Redesigning an antibody Fv against a bacterial glyoxalase-family domain

The target was a glyoxalase/fosfomycin resistance/dioxygenase domain-containing protein from Gammaproteobacteria, and the binder was an antibody Fv. HC marks the binder's heavy chain and LC its light chain; residues without either label belong to the target. Numbering runs sequentially along each chain, not by an antibody scheme.

Target sequence: MENLNTVEIKSFVPAKDFELSKRFYQTMGFEMSSEFDGIAYFKSGFCSFLLQDFYEPDHSNNFMMHLLVEDAQSWYTHVLKLNLDTEFGIKITELIEQPWGMLEFCLTDPSGVLWRIGENQ
Starting binder: VH: EVQLVQSGAEVKKPGESLKISCKGSGYKFTYSQLGWVRQMPGEGLEWLGIIYPLIEDAKYSPSFQGQVTISVDKSINTAYLHWSSLKASDTAMYFCARVIIELSPGFGGIPIIYPWGQGTLVTVSS VL: EIQMTQSPSTLSASVGDRVTITCRASQSIDDELAWYQQKPGKAPKLLIYKGSTRHSGVPSRFSASGSGTEFTLTISGLQPDDFATYYCQQDDDFPTAFGQGTKVEIK

Folding the sequences together gives this model.
């Protein structure tokens, strides 16, 4: 019998400026657990992704991440207080109560990756 | 419907203090940015600053830094523009407006400024 | 910060005319720019956002195009209700930049 148990699944998130993106995600509150050969492992609780030193505009300008959180307003308060828009030149939306029952906001990272951060209501 | 309703016109003398208000309804006041725009008589539109009501953090246009204070009272969904000492050059129409940012992947993002308050005319003369 | 320059400052036209207003950014911006209409004593009204998308209730005679540093608003078949001042707007986080305005007057 083959062991098909999984441990985790991760996206490779592009970075136009790898050092800037590392600072962005650390400021946002993700922990950088390791880094090797242009790949940095980021996590928050059970959620993780790989930041890669690789950038293609057509790829990054269509790249999205969804982060499901316990409290979207707390995350919104957190990112607003960090002045991410000023420090990193990114944009942040309003909080939106979506018709499918999610309270969410969006932001872009320094490479144009869109993050949707939301809470099921 | 989403509305911003401003306080009424003011006639003041130089040196007096003034606080004008902007009350939001029809949306969650703490969910989006709100800004103030000045229009001097016969002139164009210029931003004074914005505020995030949720965290009560205001950011000012450099030319207005230190000249006005933007604040909110979240409990009554109201934003304020405050002068501690008015000057004749403060005579203008003042608008509040909600600022929404639309995003898609990439470096795009454009503010949509909607709705606007009806305006508050402030006249400062001796 | 990004400066927005509109031309012309004033434009005289007759009902039925086709008019074009230009807005230039001091550095390249995305294809997305907003246009506002303002009548004396009233708040500005949003006409066009995302460079070419008409806001709800805006007549089809209003159109816009452009990219990079050059953007235009066109009114095809000018109506009496269209005599107003028009502003372009772009946001570089803060402060938000408006053009100086273009007044469209009856000839």
């Amino acid at each position: 019998m083959e062991n098909l148990n999984t441990v985790e699944i991760k996206s490779f998130v592009p970075a136009k400026d790898f050092e800037l993106s590392k600072r962005f995600y650390q400021t946002m509150g993700f922990e950088m657990s390791s880094e090797f050969d242009g790949i940095a492992y980021f996590k928050s609780g059970f959620c993780s992704f790989l930041l890669q030193d690789f950038y293609e505009p057509d790829h990054s300008n269509n790249f999205m991440m969804h982060l499901l959180v316990e409290d979207a307003q707390s995350w919104y308060t957190h990112v607003l207080k960090l002045n991410l828009d000023t420090e990193f030149g990114i944009k942040i939306t309003e909080l939106i109560e979506q018709p499918w029952g999610m309270l969410e906001f969006c932001l872009t990272d320094p490479s144009g990756v869109l993050w949707r951060i939301g809470e099921n209501q | 419907e989403v509305q911003l309703v401003q306080s009424g016109a003011e006639v003041k003398k130089p040196g007096e203090s003034l606080k004008i208000s902007c009350k939001g309804s029809g949306y969650k006041f703490t969910y989006s940015q709100l800004g103030w725009v000045r229009q001097m008589p016969g002139e164009g539109l210029e931003w004074l600053g914005i505020i995030y009501p949720l965290i009560e953090d205001a950011k000012y246009s450099p030319s207005f830094q230190g000249q006005v204070t933007i604040s909110v009272d979240k409990s009554i969904n109201t934003a304020y523009l405050h002068w501690s000492s008015l000057k004749a050059s403060d005579t203008a129409m003042y608008f509040c407006a909600r600022v929404i940012i639309e995003l898609s992947p990439g470096f795009g993002g454009i503010p949509i400024i909607y709705p606007w308050g009806q305006g508050t005319l402030v006249t400062v003369s001796s | 910060e990004i400066q927005m320059t509109q031309s012309p400052s004033t434009l005289s036209a007759s009902v039925g005319d086709r008019v074009t207003i230009t807005c230039r950014a001091s550095q390249s911006i995305d294809d997305e720019l907003a246009w506002y209409q303002q009548k004396p004593g009233k708040a500005p009204k949003l006409l066009i956002y995302k460079g070419s998308t008409r806001h709800s209730g805006v007549p089809s005679r209003f159109s816009a195009s452009g990219s990079g540093t050059e953007f235009t608003l066109t009114i095809s078949g000018l109506q009496p209700d269209d005599f107003a001042t028009y502003y372009c707007q772009q946001d570089d986080d803060f402060p938000t930049a408006f053009g100086q305005g273009t007044k469209v007057e009856i000839k």

The structures and binding outcomes here were all estimated by computation, and none has been measured.

The site combined a helical face (Q73, Y76, T77, L80, K81, D85) with a neighboring loop and strands. HC K28 and HC Y31, in CDR-H1, met E97 and L95. In CDR-H2, HC L54 and HC I55 covered the helix, while HC K59 formed a salt bridge with D85. In CDR-H3, HC L103 filled a largely nonpolar patch around C106, L107 and L114, and HC P105 lay against N61, N62, M64 and L114. Each candidate below was compared with the template, meaning the best design up to that point.

1. Following HC L103Y, HC P105R, HC F107T and LC D92G, the binder–target complex was predicted to show impaired binding, so the template stayed. HC L103 had packed on six target residues; the tyrosine kept only C106 and L114. The arginine at HC 105 held M64 alone, and HC T107 lost the packing on S111. LC E32 gained a salt bridge with K91. Giving up nonpolar contact may have cost more than that bridge returned, but the four changes came together and none can be singled out.

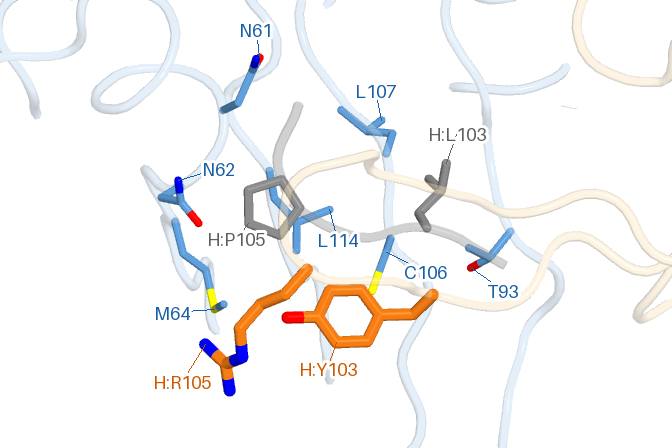
Close-up of HC L103Y and HC P105R near target residues M64, C106 and L114, with the old side chains gray, the new ones orange and the target's residues blue. Throughout, dashed lines are the polar contacts of just the one model drawn; the description keeps to bonds found in a majority of the models.

2. The next candidate carried HC Y31H, HC S32K, HC K59R and HC L103F. The predicted outcome was a large loss of affinity, and the template was kept. Before the changes, HC Y31 packed on L95, E97 and L103, HC K59 paired with D85, and HC L103 filled the nonpolar patch. The model gave no trustworthy placement for the variant, so its new contacts could not be read and no cause could be assigned.

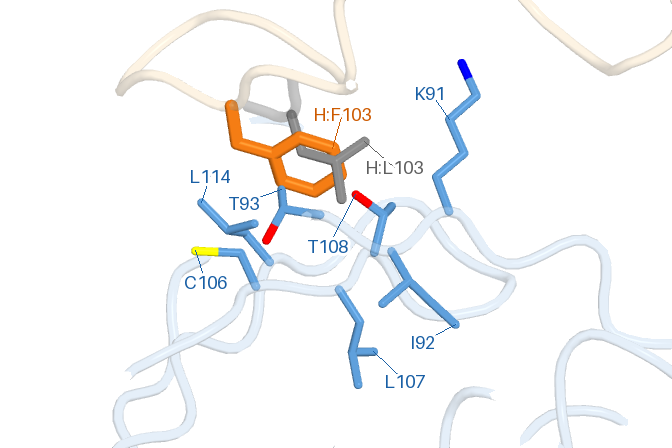
Close-up of HC L103F with target residues including T93, C106, L107 and L114.

3. Affinity following HC P105G, HC P111S and LC D91E, with the template as reference, was predicted to be about the same; the template did not change. HC G105 made only slight contact where the proline had packed, and LC E91 lost the backbone hydrogen bond to K91. HC Y52 also lost its hydrogen bond to D85. HC P111 had no steady contact before or after. HC I101 newly packed on T93, which may have offset part of the losses.

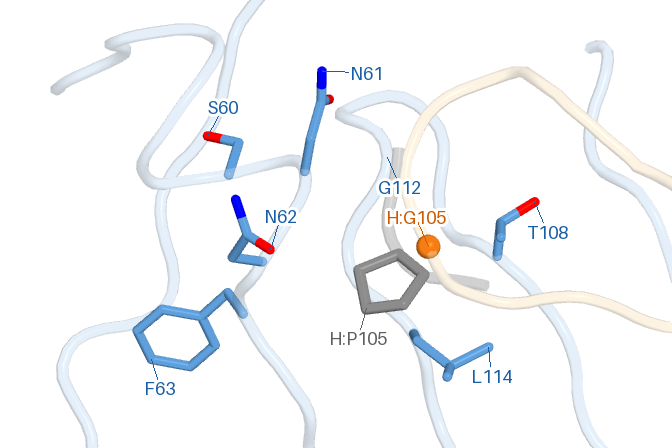
Close-up of HC P105G with target residues including N61, N62, T108 and L114.

4. The interface after HC S32T, HC Y52H, HC L103Y and HC F107L was predicted to be about as stable as before, and the template again stayed. HC H52 exchanged a hydrogen bond to D85 for one to Y76, and HC T32 packed on E94. Against that, HC Y103 kept only T108 and L114, HC L107 lost S111, and HC K59 lost its salt bridge with D85. New contacts may have balanced lost ones. HC L103Y had also been in the first candidate, so its presence alone did not fix the outcome.

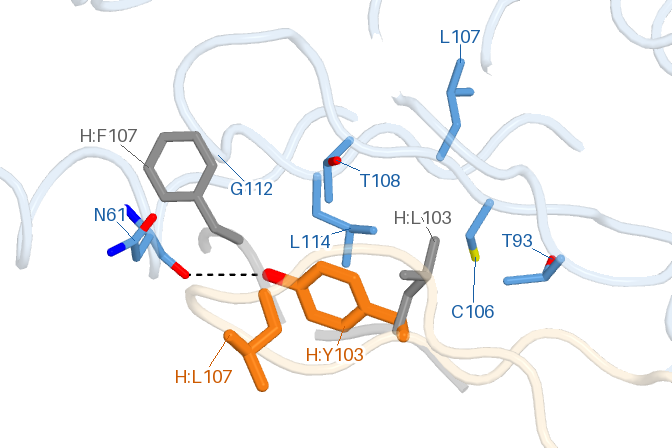
Close-up of HC L103Y and HC F107L with target residues including C106, L107, G112 and L114.

5. The HC L54A, HC F107Y variant showed improved predicted binding and became the new template. HC L54 had packed on Q73, Y76 and T77, whereas the alanine touched only Y76. HC Y107 no longer held S111. Meanwhile HC Y31 gained packing and a hydrogen bond to Q73, and HC I101 packed on T93. The smaller alanine may have left room for HC Y31 to reach Q73, though the two changes were never separated.

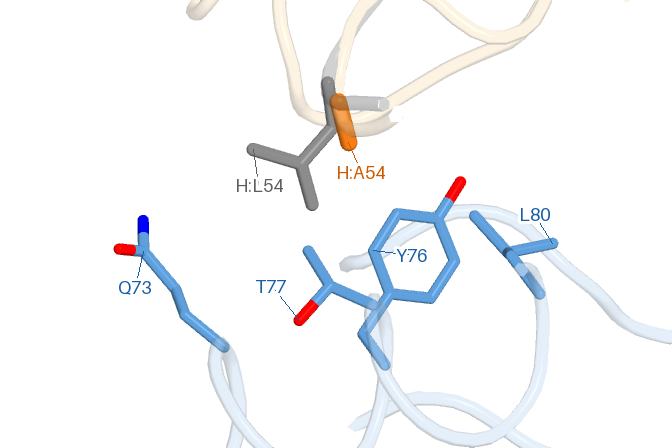
Close-up of HC L54A with target residues Q73, Y76, T77 and L80.

6. Following HC D57Y and HC S104Q, the complex was predicted to show impaired binding, and the template was retained. Both positions sat at the edge of the interface, HC 57 near N83 and HC 104 near L114, and both new side chains still made only slight contact. HC Y31 lost its hydrogen bond to Q73, while LC D91 gained a salt bridge with K91. These mixed shifts do not clearly explain the result.

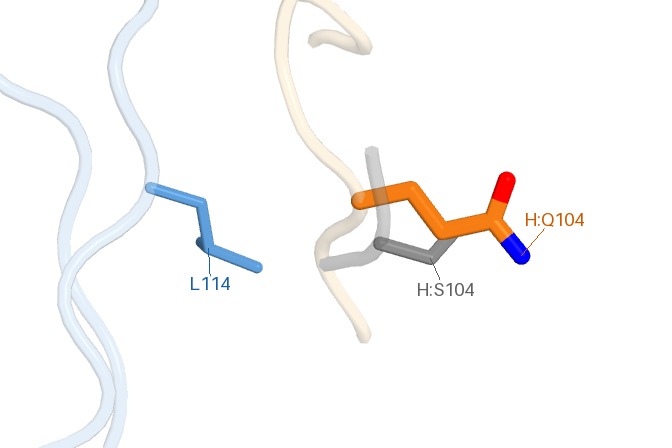
Close-up of HC S104Q beside target residue L114.

7. For HC Y31F, HC I101R and HC S104D, the predicted outcome was a loss of affinity, so the template held. HC F31 kept the tyrosine's packing and backbone hydrogen bonds but lacked the hydroxyl, and the bond to Q73 disappeared. HC R101 replaced packing on T93 with contact against K91. HC D104 remained peripheral. Two positive charges brought close together, HC R101 and K91, probably repelled each other, although the share of each change is unknown.

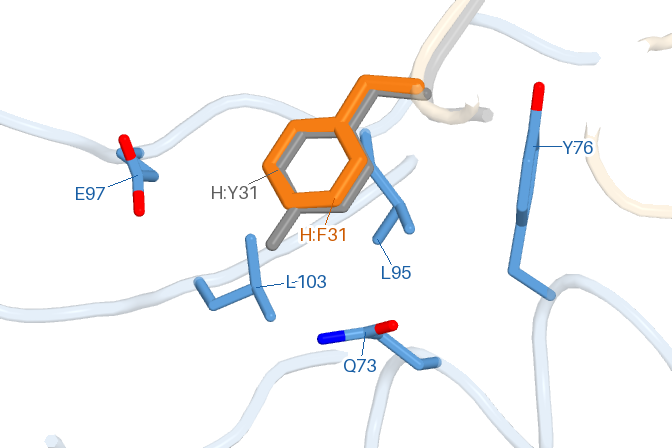
Close-up of HC Y31F with target residues Q73, Y76, L95, E97 and L103.

8. Affinity following HC Y31V, HC Y52N, HC I100V and HC I101V was predicted to fall far below that of the template, which remained in place. HC Y31 had joined Q73, Y76, L95, E97 and L103; HC Y52 had packed on L80 and bonded to D85; the two isoleucines had met T93 and E94. The new side chains were all smaller, which may have left contacts unfilled, but the modelled placement was too uncertain to confirm it.

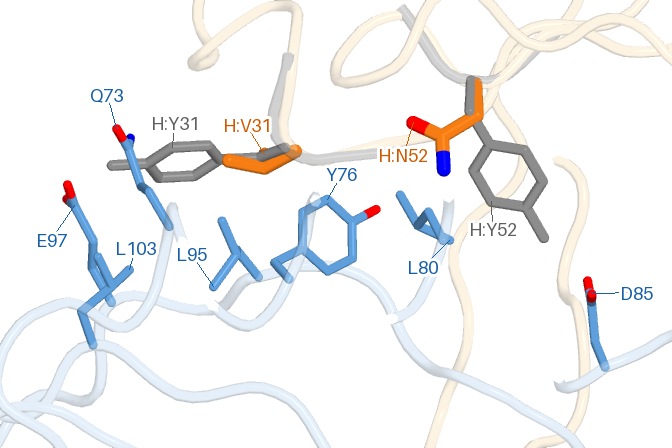
Close-up of HC Y31V and HC Y52N, with the variant laid onto the earlier design's pose, near target residues including Y76, L80, D85 and E97.

9. The interface after HC I100Q, HC P105G and LC T53I was predicted to be less stable, and the template stayed. HC Q100 kept its packing on E94 and added a hydrogen bond. HC G105 lost the proline's packing on M64 and L114, and LC I53, like the threonine, had no steady contact. Lost packing at HC 105 may have contributed, yet the same glycine had been tolerated in the third candidate, so the cause stays open.

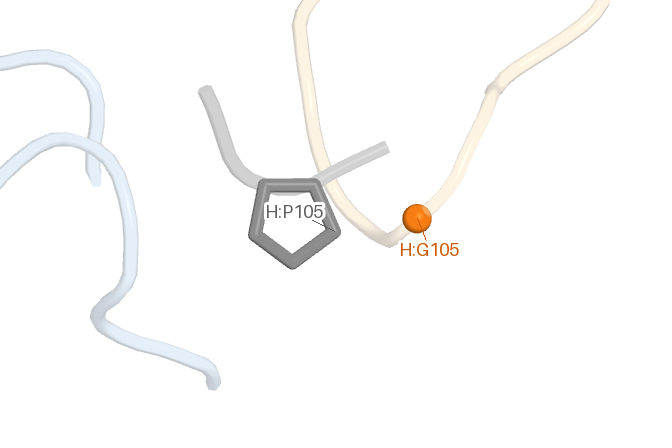
Close-up of HC P105G, with the old binder laid onto the new pose and no target residue close enough to be drawn.

10. The HC Q33R, HC L103E, HC G109L, HC I112Y variant showed improved predicted binding and replaced the template. HC E103 gave up most of the old leucine's packing but formed a salt bridge with R116. HC L109 then packed on K91, T93, L107, T108 and L114, much of the surface HC L103 had covered. HC R33 and HC Y112 made no steady contact. A charge paired with R116 and a nonpolar side chain on the patch plausibly worked together; neither was tested alone.

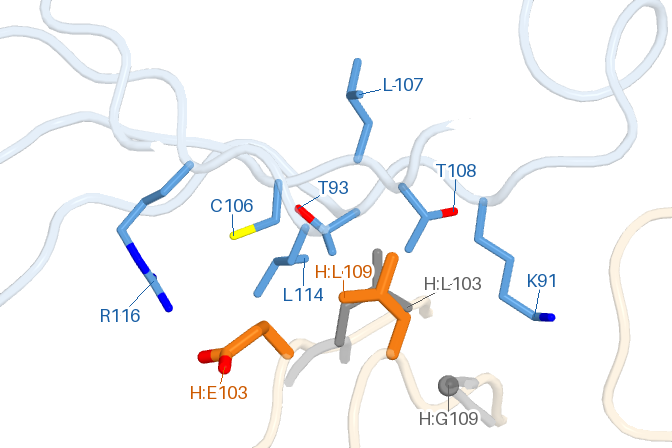
Close-up of HC L103E and HC G109L with target residues including K91, L107, L114 and R116.

11. Following HC I113L, LC E32D and LC D93A, the complex was predicted to show improved binding, and this candidate became the template. LC D32 preserved the salt bridge with K91. LC D93 had placed a negative charge near D85, and alanine removed it. HC L113 touched nothing steadily, but HC R33, already present, now paired with E94 and bonded to the backbone of T93. Relief of the repulsion at D85 may have helped, though the changes were not isolated.

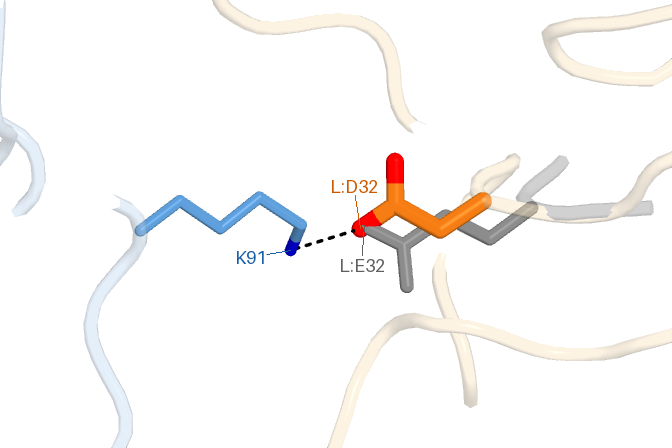
Close-up of LC E32D with target residue K91.

12. For HC I100Q, LC T53I and LC R54L, the predicted outcome was essentially no change in affinity, and the template was kept. HC Q100 made only slight contact with E94, where the isoleucine had packed. Both light-chain positions lay away from steady contact. E94 also lost its hydrogen bond with HC S32 and its salt bridge with HC R33, so the contacts do not explain why the prediction held level.

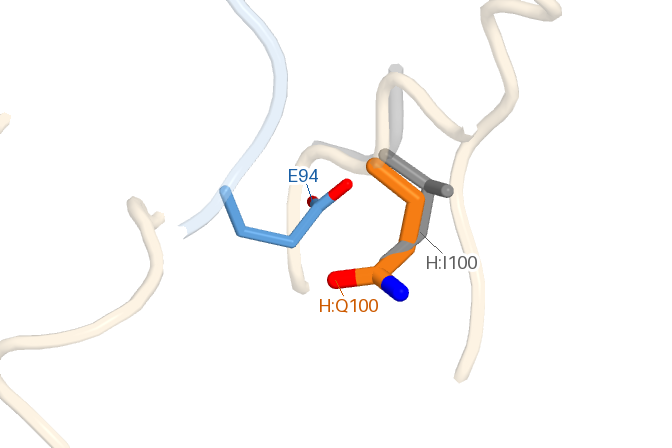
Close-up of HC I100Q with target residue E94.

13. Affinity following HC I100Q and HC E102I, relative to the template, was predicted to be roughly maintained, so nothing was carried forward. This time HC Q100 hydrogen-bonded to E94, and HC I102 stayed at the margin near T93 and E94. HC R33 exchanged its salt bridge with E94 for a hydrogen bond to Y76. The polar contacts gained may have compensated for those lost.

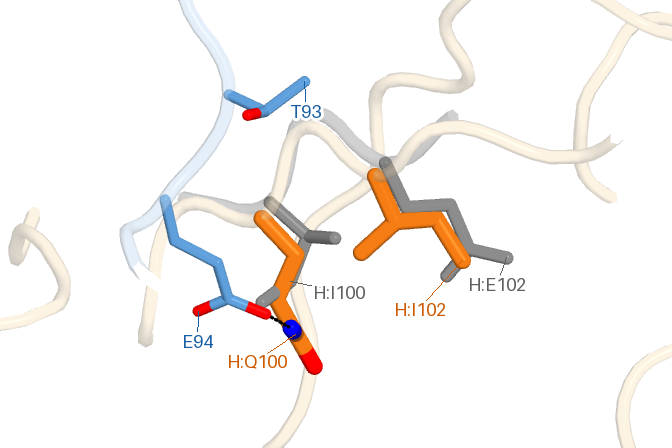
Close-up of HC I100Q and HC E102I with target residues T93 and E94.

14. The interface after HC L34V, LC T53I and LC D91E was predicted to be about as stable as before, leaving the template as it was. HC 34 and LC 53 had no steady contact with either side chain, and LC 91 only grazed K91 before and after. Little at the interface had changed, and LC D91E kept its negative charge, which fits the level result.

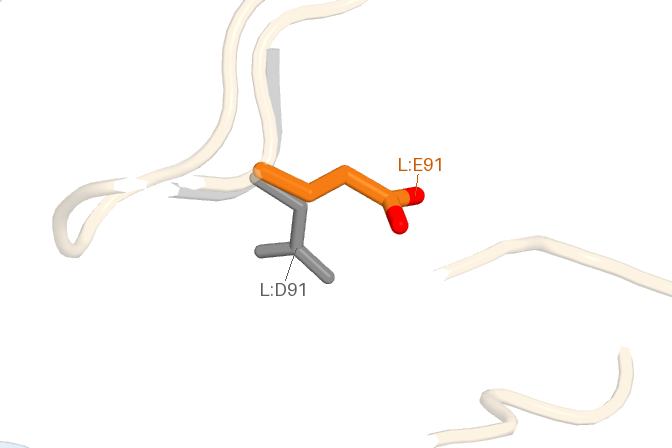
Close-up of LC D91E, with no target residue close enough to be drawn.

15. The HC Y31S, HC Y52F, HC P111S, LC D92N variant showed far weaker predicted binding, and the template stood. HC S31 kept L95 but lost packing on E97 and L103. HC F52 still packed on L80 but could not bond to D85. LC N92 lost the salt bridge with K91, and HC S111 still packed there. The salt bridges from HC K28 to E97 and HC R33 to E94 vanished too. Losing aromatic surface and charge pairs together plausibly explains the drop, without ranking the four changes.

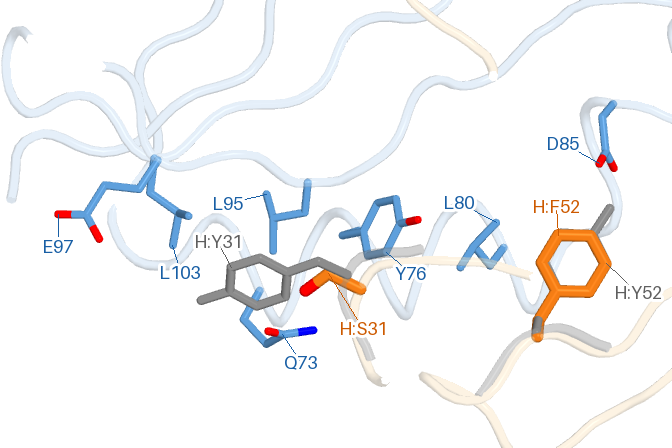
Close-up of HC Y31S and HC Y52F with target residues including Y76, L80, D85, L95 and E97.

The best design overall was the eleventh candidate, predicted to bind far better than the starting binder.

Final binder: VH: EVQLVQSGAEVKKPGESLKISCKGSGYKFTYSRLGWVRQMPGEGLEWLGIIYPAIEDAKYSPSFQGQVTISVDKSINTAYLHWSSLKASDTAMYFCARVIIEESPGYGLIPYLYPWGQGTLVTVSS VL: EIQMTQSPSTLSASVGDRVTITCRASQSIDDDLAWYQQKPGKAPKLLIYKGSTRHSGVPSRFSASGSGTEFTLTISGLQPDDFATYYCQQDDAFPTAFGQGTKVEIK

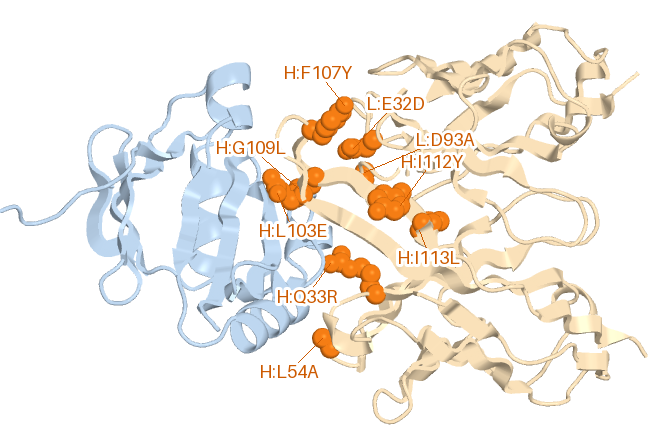
The whole final complex, with the target pale blue, the binder pale orange and the side chains that differ from the start shown as orange spheres.

What, then, did the predictions favor for this target? At HC 31, they favored a tyrosine against L95, E97 and L103: histidine, valine and serine all appeared in much weaker candidates, and phenylalanine in a weaker one, always alongside other changes. HC Y52 suited L80 and D85, though histidine was tolerated in one combination. HC I55 supplied nonpolar cover for T77 and L80, and a small HC A54 fitted beside Y76.

Charge needed matching. HC K28 and HC K59 answered E97 and D85, HC R33 answered E94, and HC E103 answered R116, while HC L109 covered the nonpolar patch. On the light chain, acids at 32 and 92 suited K91. HC 100 was more forgiving, since glutamine twice left the prediction level.

The things to avoid were a positive side chain at HC 101 near K91, an acid at LC 93 near D85, and the loss of several anchors at once. Most of these lessons rest on changes made together, so each is best treated as a hypothesis to test one residue at a time.